# Designing a Nanobody Against a Leucine-Rich Repeat Protein

The surface covered here lies on a leucine-rich repeat protein from a Verrucomicrobiales bacterium. It combines helix residues, among them R21, G25, M26, D50, A51 and D52, with loop residues such as Q45, K46, P47, V48, R69, T70 and S95. It therefore offers a binder charge, exposed backbone and a few greasy spots, with proline P47 prominent among them.

The binder is a nanobody, numbered sequentially along the chain shown. In the starting design, I33, A35, Y37, W47, A50 and A99 all touch the target's P47. Y52 and K59 reach Q45, while Y97 hydrogen-bonds to D52. All structures and binding outcomes below are computed predictions; nothing has been measured.

Target sequence: MLSGCGSPGANGGGSNTPSARQLTGMGGELTTDTVGNVVEADFSQKPVGDADLAVIARHATLQKVWLTRTGVTDSGLIHLQSMPRLQELGLAHTSITDAGLKHLAAIKTLRKVYIYPTKVTDGAVDQLKAAVPGLVVVY

Starting binder sequence: QVQLVESGGGLVQAGGSLRLSCAASGFTVSTYIMAWYRQAPGKEREWVAAIYKGDGSTKYADSVKGRFTISRDNAKNTVYLQMNSLKPEDTAVYYCYVAGSDNYWGQGTQVTVSA

Co-folded model of the target and the binder:
């Protein structure tokens, strides 16, 4: 079974492309849409850090990215600003702080973010919600 | 200065064992996520195993589960990869890696598994 979702014949080969293999080599568990685009990548508990986010961010079809219990920090989050379709972001159990939330405020496509537990404060969460109307911060 | 120095690679027959070492300096291994990656000729670099900061919990790629064990010795500031039941598919350069804001790679150690 190839990485991602769906039957082998349904995705037109998208989950086995060199682009998809770059993500799975980093430990990503991928989900593809019905035309074969990678739309979700789960790196939870994988040894992913800030430089790896720059690589992940080049995958423009991603809508959901999970970075739970990874080594990512505030500095890495700036890379996510280039992702044109990013809607959901998981950052629980990472070393992000209020400074990292400022980078997320520029991502107007975000709809849901998971940021607890981390070192972020309620004040920074309020500022993020104000900057991205309609954003749900999951506690 | 951060340094990661791998050792312990070599040529081994299928079914054999090797232990890789990654001696770290410039930081404390127990405060970071430490990992092993590997890269076979013509393939993407892929993660193999990770050991987490704090409690030292471990995670493995499906291809090595049950055969490889990552561990660390905090007194020596060293991370290990015990590789048992080696297969020719395990042939690769193995890299030590620290995940964080400053990502560092070792220079790699070659493991060759002959049929």
């Amino acid at each position: 079974m190839l990485s991602g979702c769906g039957s082998p014949g349904a995705n037109g080969g998208g989950s086995n492309t060199p682009s998809a293999r770059q993500l799975t080599g980093m430990g990503g568990e991928l989900t593809t849409d019905t035309v074969g685009n990678v739309v979700e990548a789960d790196f939870s508990q994988k040894p992913v850090g800030d430089a790896d986010l720059a690589v992940i961010a080049r995958h423009a079809t991603l809508q959901k990215v999970w970075l739970t219990r990874t080594g990512v920090t505030d500095s890495g989050l700036i890379h996510l600003q280039s992702m044109p379709r990013l809607q959901e972001l998981g950052l629980a159990h990472t070393s992000i702080t209020d400074a990292g939330l400022k980078h997320l405020a520029a991502i107007k496509t975000l709809r849901k973010v998971y940021i607890y537990p981390t070192k972020v404060t309620d004040g920074a969460v309020d500022q993020l919600k104000a900057a991205v109307p309609g954003l749900v911060v999951v506690y | 200065q951060v340094q990661l120095v791998e050792s312990g690679g070599g040529l081994v027959q299928a079914g054999g064992s090797l232990r890789l070492s990654c001696a770290a300096s410039g930081f404390t291994v127990s405060t970071y996520i430490m990992a092993w990656y590997r890269q076979a000729p013509g393939k993407e670099r892929e993660w193999v195993a990770a050991i987490y900061k704090g409690d030292g919990s471990t995670k493995y790629a499906d291809s090595v589960k049950g055969r490889f064990t990552i561990s660390r010795d905090n007194a020596k500031n060293t991370v290990y990869l015990q590789m048992n039941s080696l297969k020719p598919e395990d042939t690769a350069v193995y890299y030590c890696y620290v995940a964080g804001s400053d990502n560092y790679w070792g220079q790699g150690t070659q493991v060759t598994v002959s049929a």

Each mutant is built on the best design so far and compared with it.

## 1. Y52Q + G100L

Problem: Tell me what Y52Q + G100L does to affinity for the target.

Solution: Lowers it, by a large predicted margin. In CDR2, Y52 rests against the target's Q45 and R69, and its side chain hydrogen-bonds to the backbone of Q45 and K46. In CDR3, G100 pairs backbone to backbone with D50. The mutant has no reliable predicted placement, so its new contacts can't be read. Glutamine is polar but lacks tyrosine's aromatic ring, which may matter; leucine's added bulk may matter too. The starting design stays the best design so far.

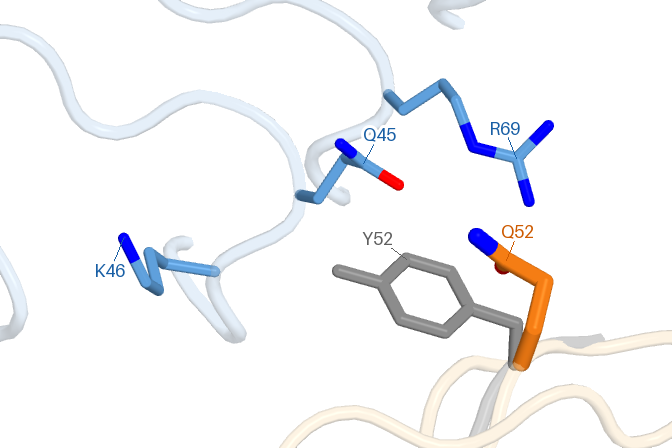
Y52Q, with the old side chain in gray, the new one in orange and target residues Q45, K46 and R69 in blue; the mutant is laid onto the earlier design's pose. Here and below, any dashes link polar atoms that lie close in one sampled model; the text goes by what most predictions agree on, which may be fewer bonds.

## 2. Y52F + N103S

Problem: Evaluate how Y52F + N103S affects this binder compared with the best design so far.

Solution: It probably outperforms it, by a plain predicted margin. F52 gives up the hydrogen bonds to the backbone of Q45 and K46 but still lies against Q45 and R69. In CDR3, N103 touches the target's A51, whereas S103 makes only slight contact with G49, D50 and A51. The contacts don't explain the gain, though they suggest the ring at 52 matters more than its hydroxyl. Both mutations are carried forward.

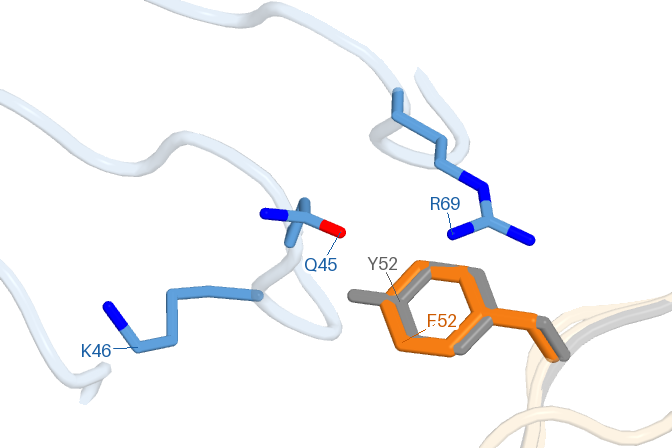
Y52F beside target residues Q45, K46 and R69.

## 3. I33N + S57M

Problem: Pick the right word for the predicted binding of the I33N + S57M mutant: stronger or weaker?

Solution: Weaker, by a large margin. I33, in CDR1, sits against the target's P47 and T70, while S57, in CDR2, hydrogen-bonds to R69. The model can't settle on a pose for the mutant. A likely factor is that asparagine puts a polar group where a greasy side chain met proline, but S57M came along, so the blame can't be divided. Neither mutation is kept.

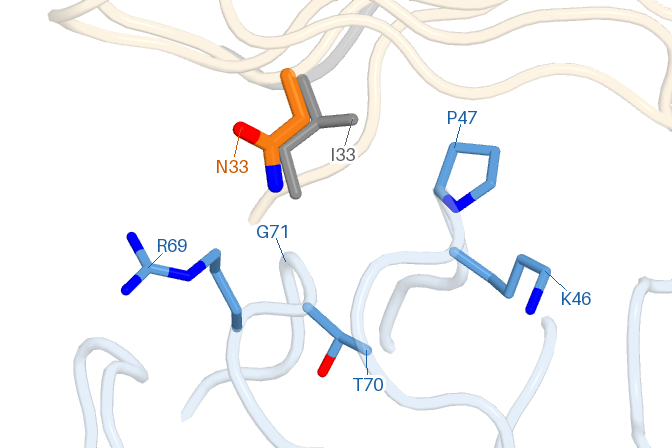
I33N beside target residues K46, P47, R69, T70 and G71.

## 4. F52L + K59L

Problem: Is predicted binding impaired by F52L + K59L?

Solution: Yes, badly impaired. F52 lies against the target's Q45 and R69, and its CDR2 neighbor K59 also contacts Q45. With both changed to leucine, the predicted pose is no longer trustworthy. Leucine is greasy like phenylalanine but not aromatic, so losing the ring may be part of the cost. Losing the lysine's charge may be another part. The best design so far keeps F52 and K59.

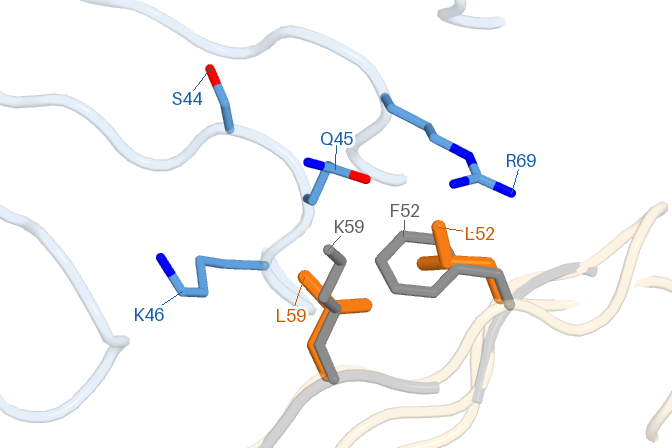
F52L and K59L beside target residues S44, Q45, K46 and R69, with the mutant laid onto the earlier design's pose.

## 5. G100S + D102Y

Problem: Is binding to the target preserved in the G100S + D102Y mutant?

Solution: Preserved and improved, according to the prediction. S100 keeps the backbone-to-backbone hydrogen bond with the target's D50 that G100 made. Residue 102 has no steady target contact as either aspartate or tyrosine. Nearby, the side chain of S103 gains a hydrogen bond to the backbone of A51. That new bond may contribute, but the contacts don't show which mutation helps. Both are carried forward.

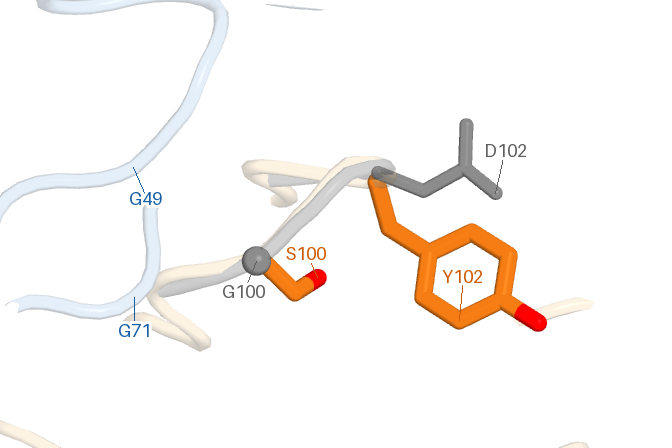
G100S and D102Y beside target residues G49 and G71.

## 6. A99L + S103H

Problem: What does A99L + S103H do to affinity for the target?

Solution: Lowers it, by a large predicted margin. A99 fits against the target's P47 and V48. S103 touches A51 and hydrogen-bonds through its side chain to the backbone of D50 and A51. No dependable pose emerges for the mutant. Both replacements are much larger than the originals, so crowding in CDR3 is a plausible cause, though either could be responsible. A99 and S103 remain.

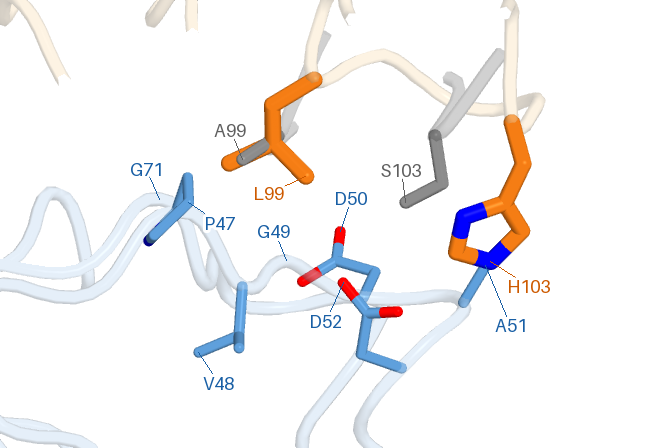
A99L and S103H beside target residues P47, V48, G49, D50, A51, D52 and G71.

## 7. D55N + S101V

Problem: How does D55N + S101V affect this binder compared with the best design so far?

Solution: It probably underperforms it, by a plain margin. D55, in CDR2, forms a salt bridge with the target's R69; N55 has no steady contact. S101, in CDR3, grazes D50, G71 and T73, and V101 grazes D50, T73 and S75 instead. Elsewhere, W47 loses M26 and G27, and F52 loses R69. Neutral asparagine can't form a salt bridge, which may explain part of the drop. Both mutations are dropped.

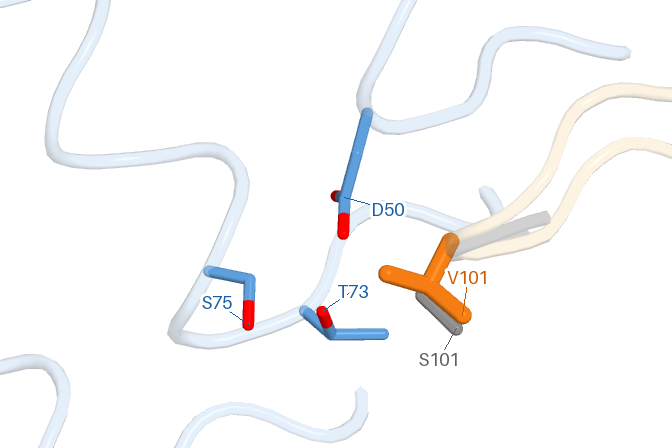
S101V beside target residues D50, T73 and S75.

## 8. S57L + K59R

Problem: Which word suits the predicted binding of the S57L + K59R mutant, stronger or weaker?

Solution: Neither; about equal. L57 loses the hydrogen bond that S57 makes to the target's R69. R59 still contacts Q45, as K59 does, and adds a hydrogen bond to it. The framework residue E46 also loses its contact with G25. The gain at 59 may offset the losses, and arginine does keep lysine's positive charge. With no predicted advantage, the mutant isn't adopted, and S57 and K59 stay.

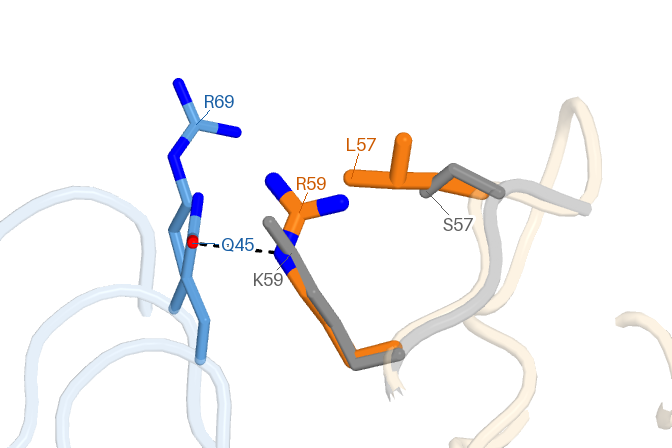
K59R and S57L beside target residues Q45 and R69.

## 9. Y97L + A99S

Problem: Do the mutations Y97L + A99S impair predicted binding?

Solution: Yes, severely. Y97, in CDR3, hydrogen-bonds to the target's D52, and A99 sits against P47 and V48. The mutant's pose can't be relied on. Leucine's side chain can't hydrogen-bond, so losing the link to D52 is a likely factor. Serine is only slightly larger than alanine but more polar, and its share is unknown. Y97 and A99 are retained.

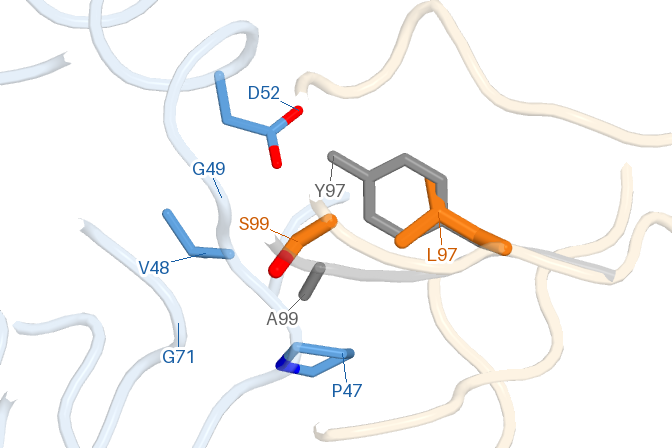
A99S and Y97L beside target residues P47, V48, G49, D52 and G71, with the mutant laid onto the earlier design's pose.

## 10. F52V + Y97F

Problem: Does the F52V + Y97F mutant preserve binding to the target?

Solution: No, it's strongly reduced in the prediction. F52 covers part of the target's Q45 and R69, and Y97 hydrogen-bonds to D52. The mutant yields no convincing pose. Valine is smaller and has no ring, while phenylalanine keeps a ring at 97 but lacks the hydroxyl. Either loss could weaken the interface, and this pair can't separate them. The best design so far is unchanged.

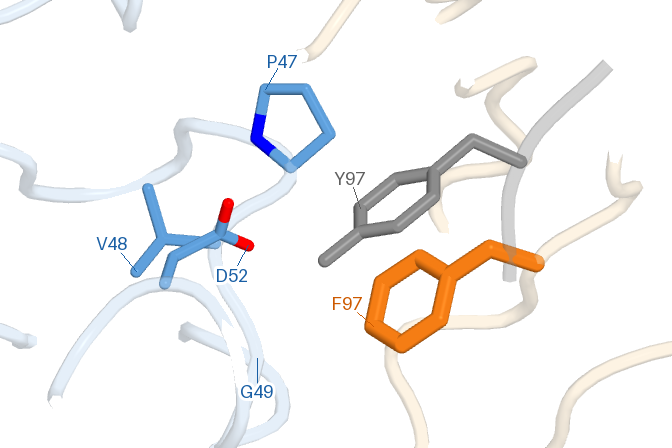
Y97F beside target residues P47, V48, G49 and D52.

## 11. Y97V + A99Y

Problem: What is the effect of Y97V + A99Y on affinity for the target?

Solution: It's lowered, by a large predicted margin. The contacts at stake are again Y97's hydrogen bond to the target's D52 and A99's fit against P47 and V48. The model finds no secure placement. Valine can't replace the hydrogen bond, and tyrosine is far bulkier than alanine, so moving the aromatic ring two positions along is no substitute here. Neither mutation is kept.

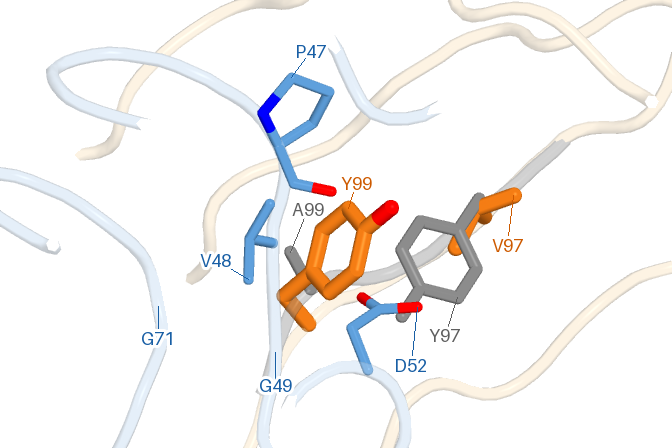
A99Y and Y97V beside target residues P47, V48, G49, D52 and G71, with the mutant laid onto the earlier design's pose.

## 12. A35F + A99R

Problem: Compare the A35F + A99R mutant with the best design so far.

Solution: It probably underperforms, by a wide margin. A35, in CDR1, and A99, in CDR3, both touch the target's P47, and A99 also reaches V48. The predicted complex loses its definition. Two small side chains become large ones, and one gains a charge, so crowding is a reasonable inference, without showing which site suffers more. Both alanines stay.

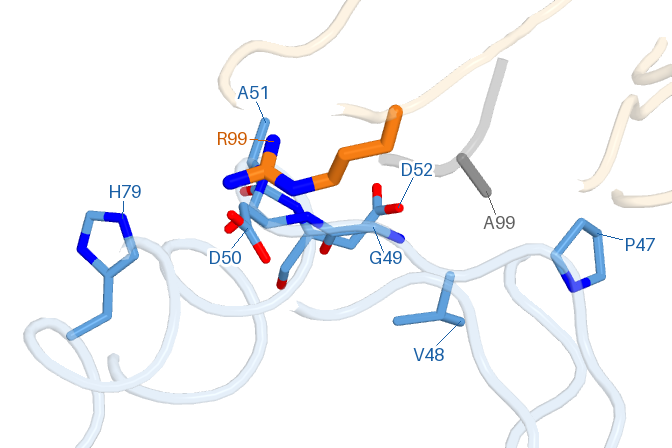
A99R beside target residues P47, V48, G49, D50, A51, D52 and H79, with the mutant laid onto the earlier design's pose.

## 13. F52D + Y97D

Problem: Is the F52D + Y97D mutant predicted to bind more strongly or more weakly?

Solution: More weakly, by a large margin. F52 contacts the target's Q45 and R69, and Y97 hydrogen-bonds to D52. No pose of the mutant can be trusted. An aspartate at 97 would bring negative charge toward the negative D52, a likely source of repulsion. At 52, the ring is lost as well. F52 and Y97 remain in place.

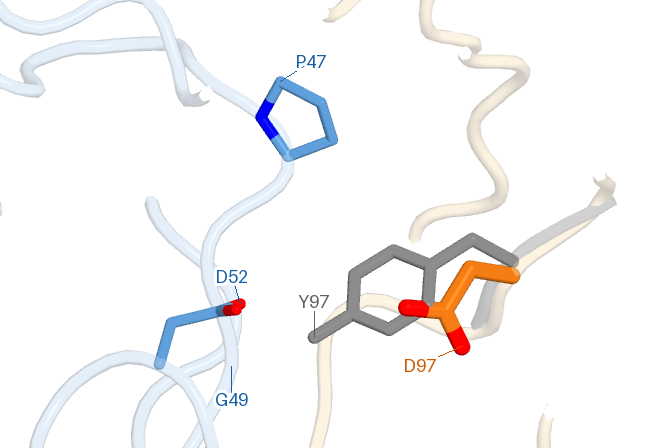
Y97D beside target residues P47, G49 and D52, with the mutant laid onto the earlier design's pose.

## 14. Y97F + S100T

Problem: Is binding impaired by Y97F + S100T?

Solution: Yes, heavily, by the prediction. Y97 hydrogen-bonds to the target's D52, and S100 pairs with D50 through the backbone. The mutant has no well-defined pose. Phenylalanine differs from tyrosine only by the missing hydroxyl, so losing the bond to D52 is a likely contributor. Threonine is only a little larger than serine, but its effect isn't isolated. Neither mutation is carried forward.

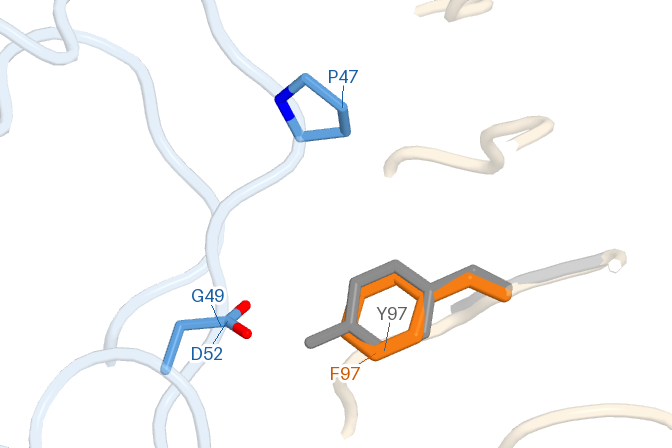
Y97F beside target residues P47, G49 and D52, with the mutant laid onto the earlier design's pose.

## 15. D55G + K59Q

Problem: Is predicted binding maintained in the D55G + K59Q mutant?

Solution: No, it's greatly reduced. G55 loses the salt bridge that D55 makes with the target's R69, as expected for a residue with no charged side chain. Q59 still touches Q45. Elsewhere, F52 gains K46 but loses R69, Y37 loses its hydrogen bond to the backbone of P47, and E46 loses G25. The best design so far keeps D55 and K59.

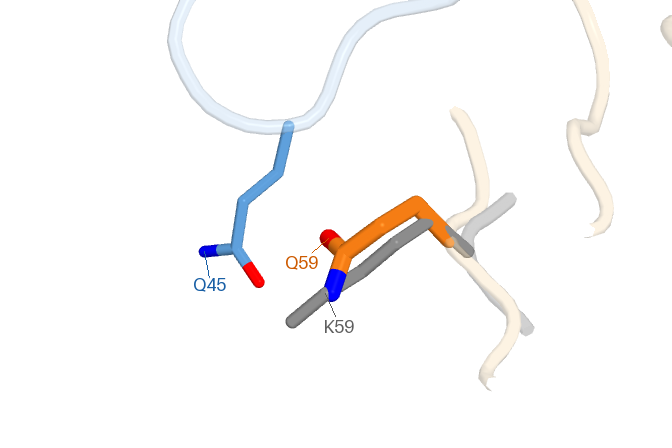
K59Q beside target residue Q45.

## The best design overall

The best design overall is the mutant from problem 5. It carries Y52F, N103S, G100S and D102Y, and is predicted to bind far better than the starting design.

Final binder sequence: QVQLVESGGGLVQAGGSLRLSCAASGFTVSTYIMAWYRQAPGKEREWVAAIFKGDGSTKYADSVKGRFTISRDNAKNTVYLQMNSLKPEDTAVYYCYVASSYSYWGQGTQVTVSA

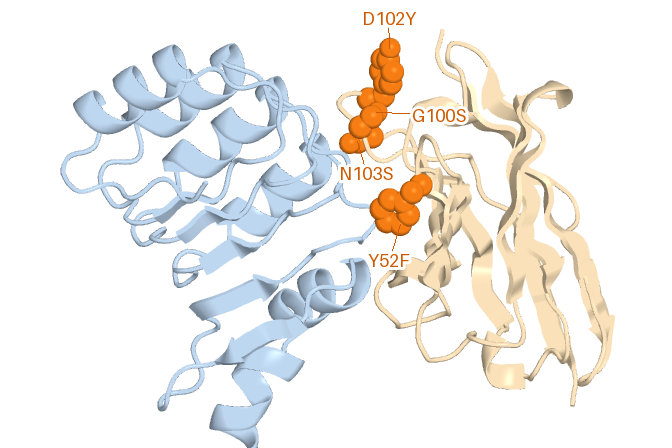
The whole final complex, with the target in pale blue, the binder in pale orange and the side chains that differ from the start as orange spheres.

## What this target wants from a binder

The predictions favor an aromatic side chain at 52, against the target's Q45 and R69. Tyrosine and phenylalanine both serve, while every mutant with glutamine, leucine, valine or aspartate there fares far worse, always alongside a second mutation. They also favor tyrosine at 97, facing D52: leucine, valine, phenylalanine and aspartate all come with large losses, again in pairs.

Around P47, the advice is to keep I33 greasy and to keep A35 and A99 small. At 99 even serine appears in a failed pair, so alanine is the safest choice. Small residues also suit 100 and 103, near D50 and A51: glycine or serine at 100, asparagine or serine at 103.

Opposite R69, a negative charge at 55 looks valuable, since both mutants lacking it do worse. At 59, beside Q45, a positive side chain is the safer choice: arginine appears in a pair that holds level, while leucine and glutamine appear in pairs that fail. Position 57 is less clear, because losing its hydrogen bond to R69 is tolerated in one pair but not in another.

What to avoid, then, is bulk at the small CDR3 positions, loss of the ring at 52, and loss of the tyrosine at 97. Because the mutations were always made in pairs, these are leanings to test one position at a time.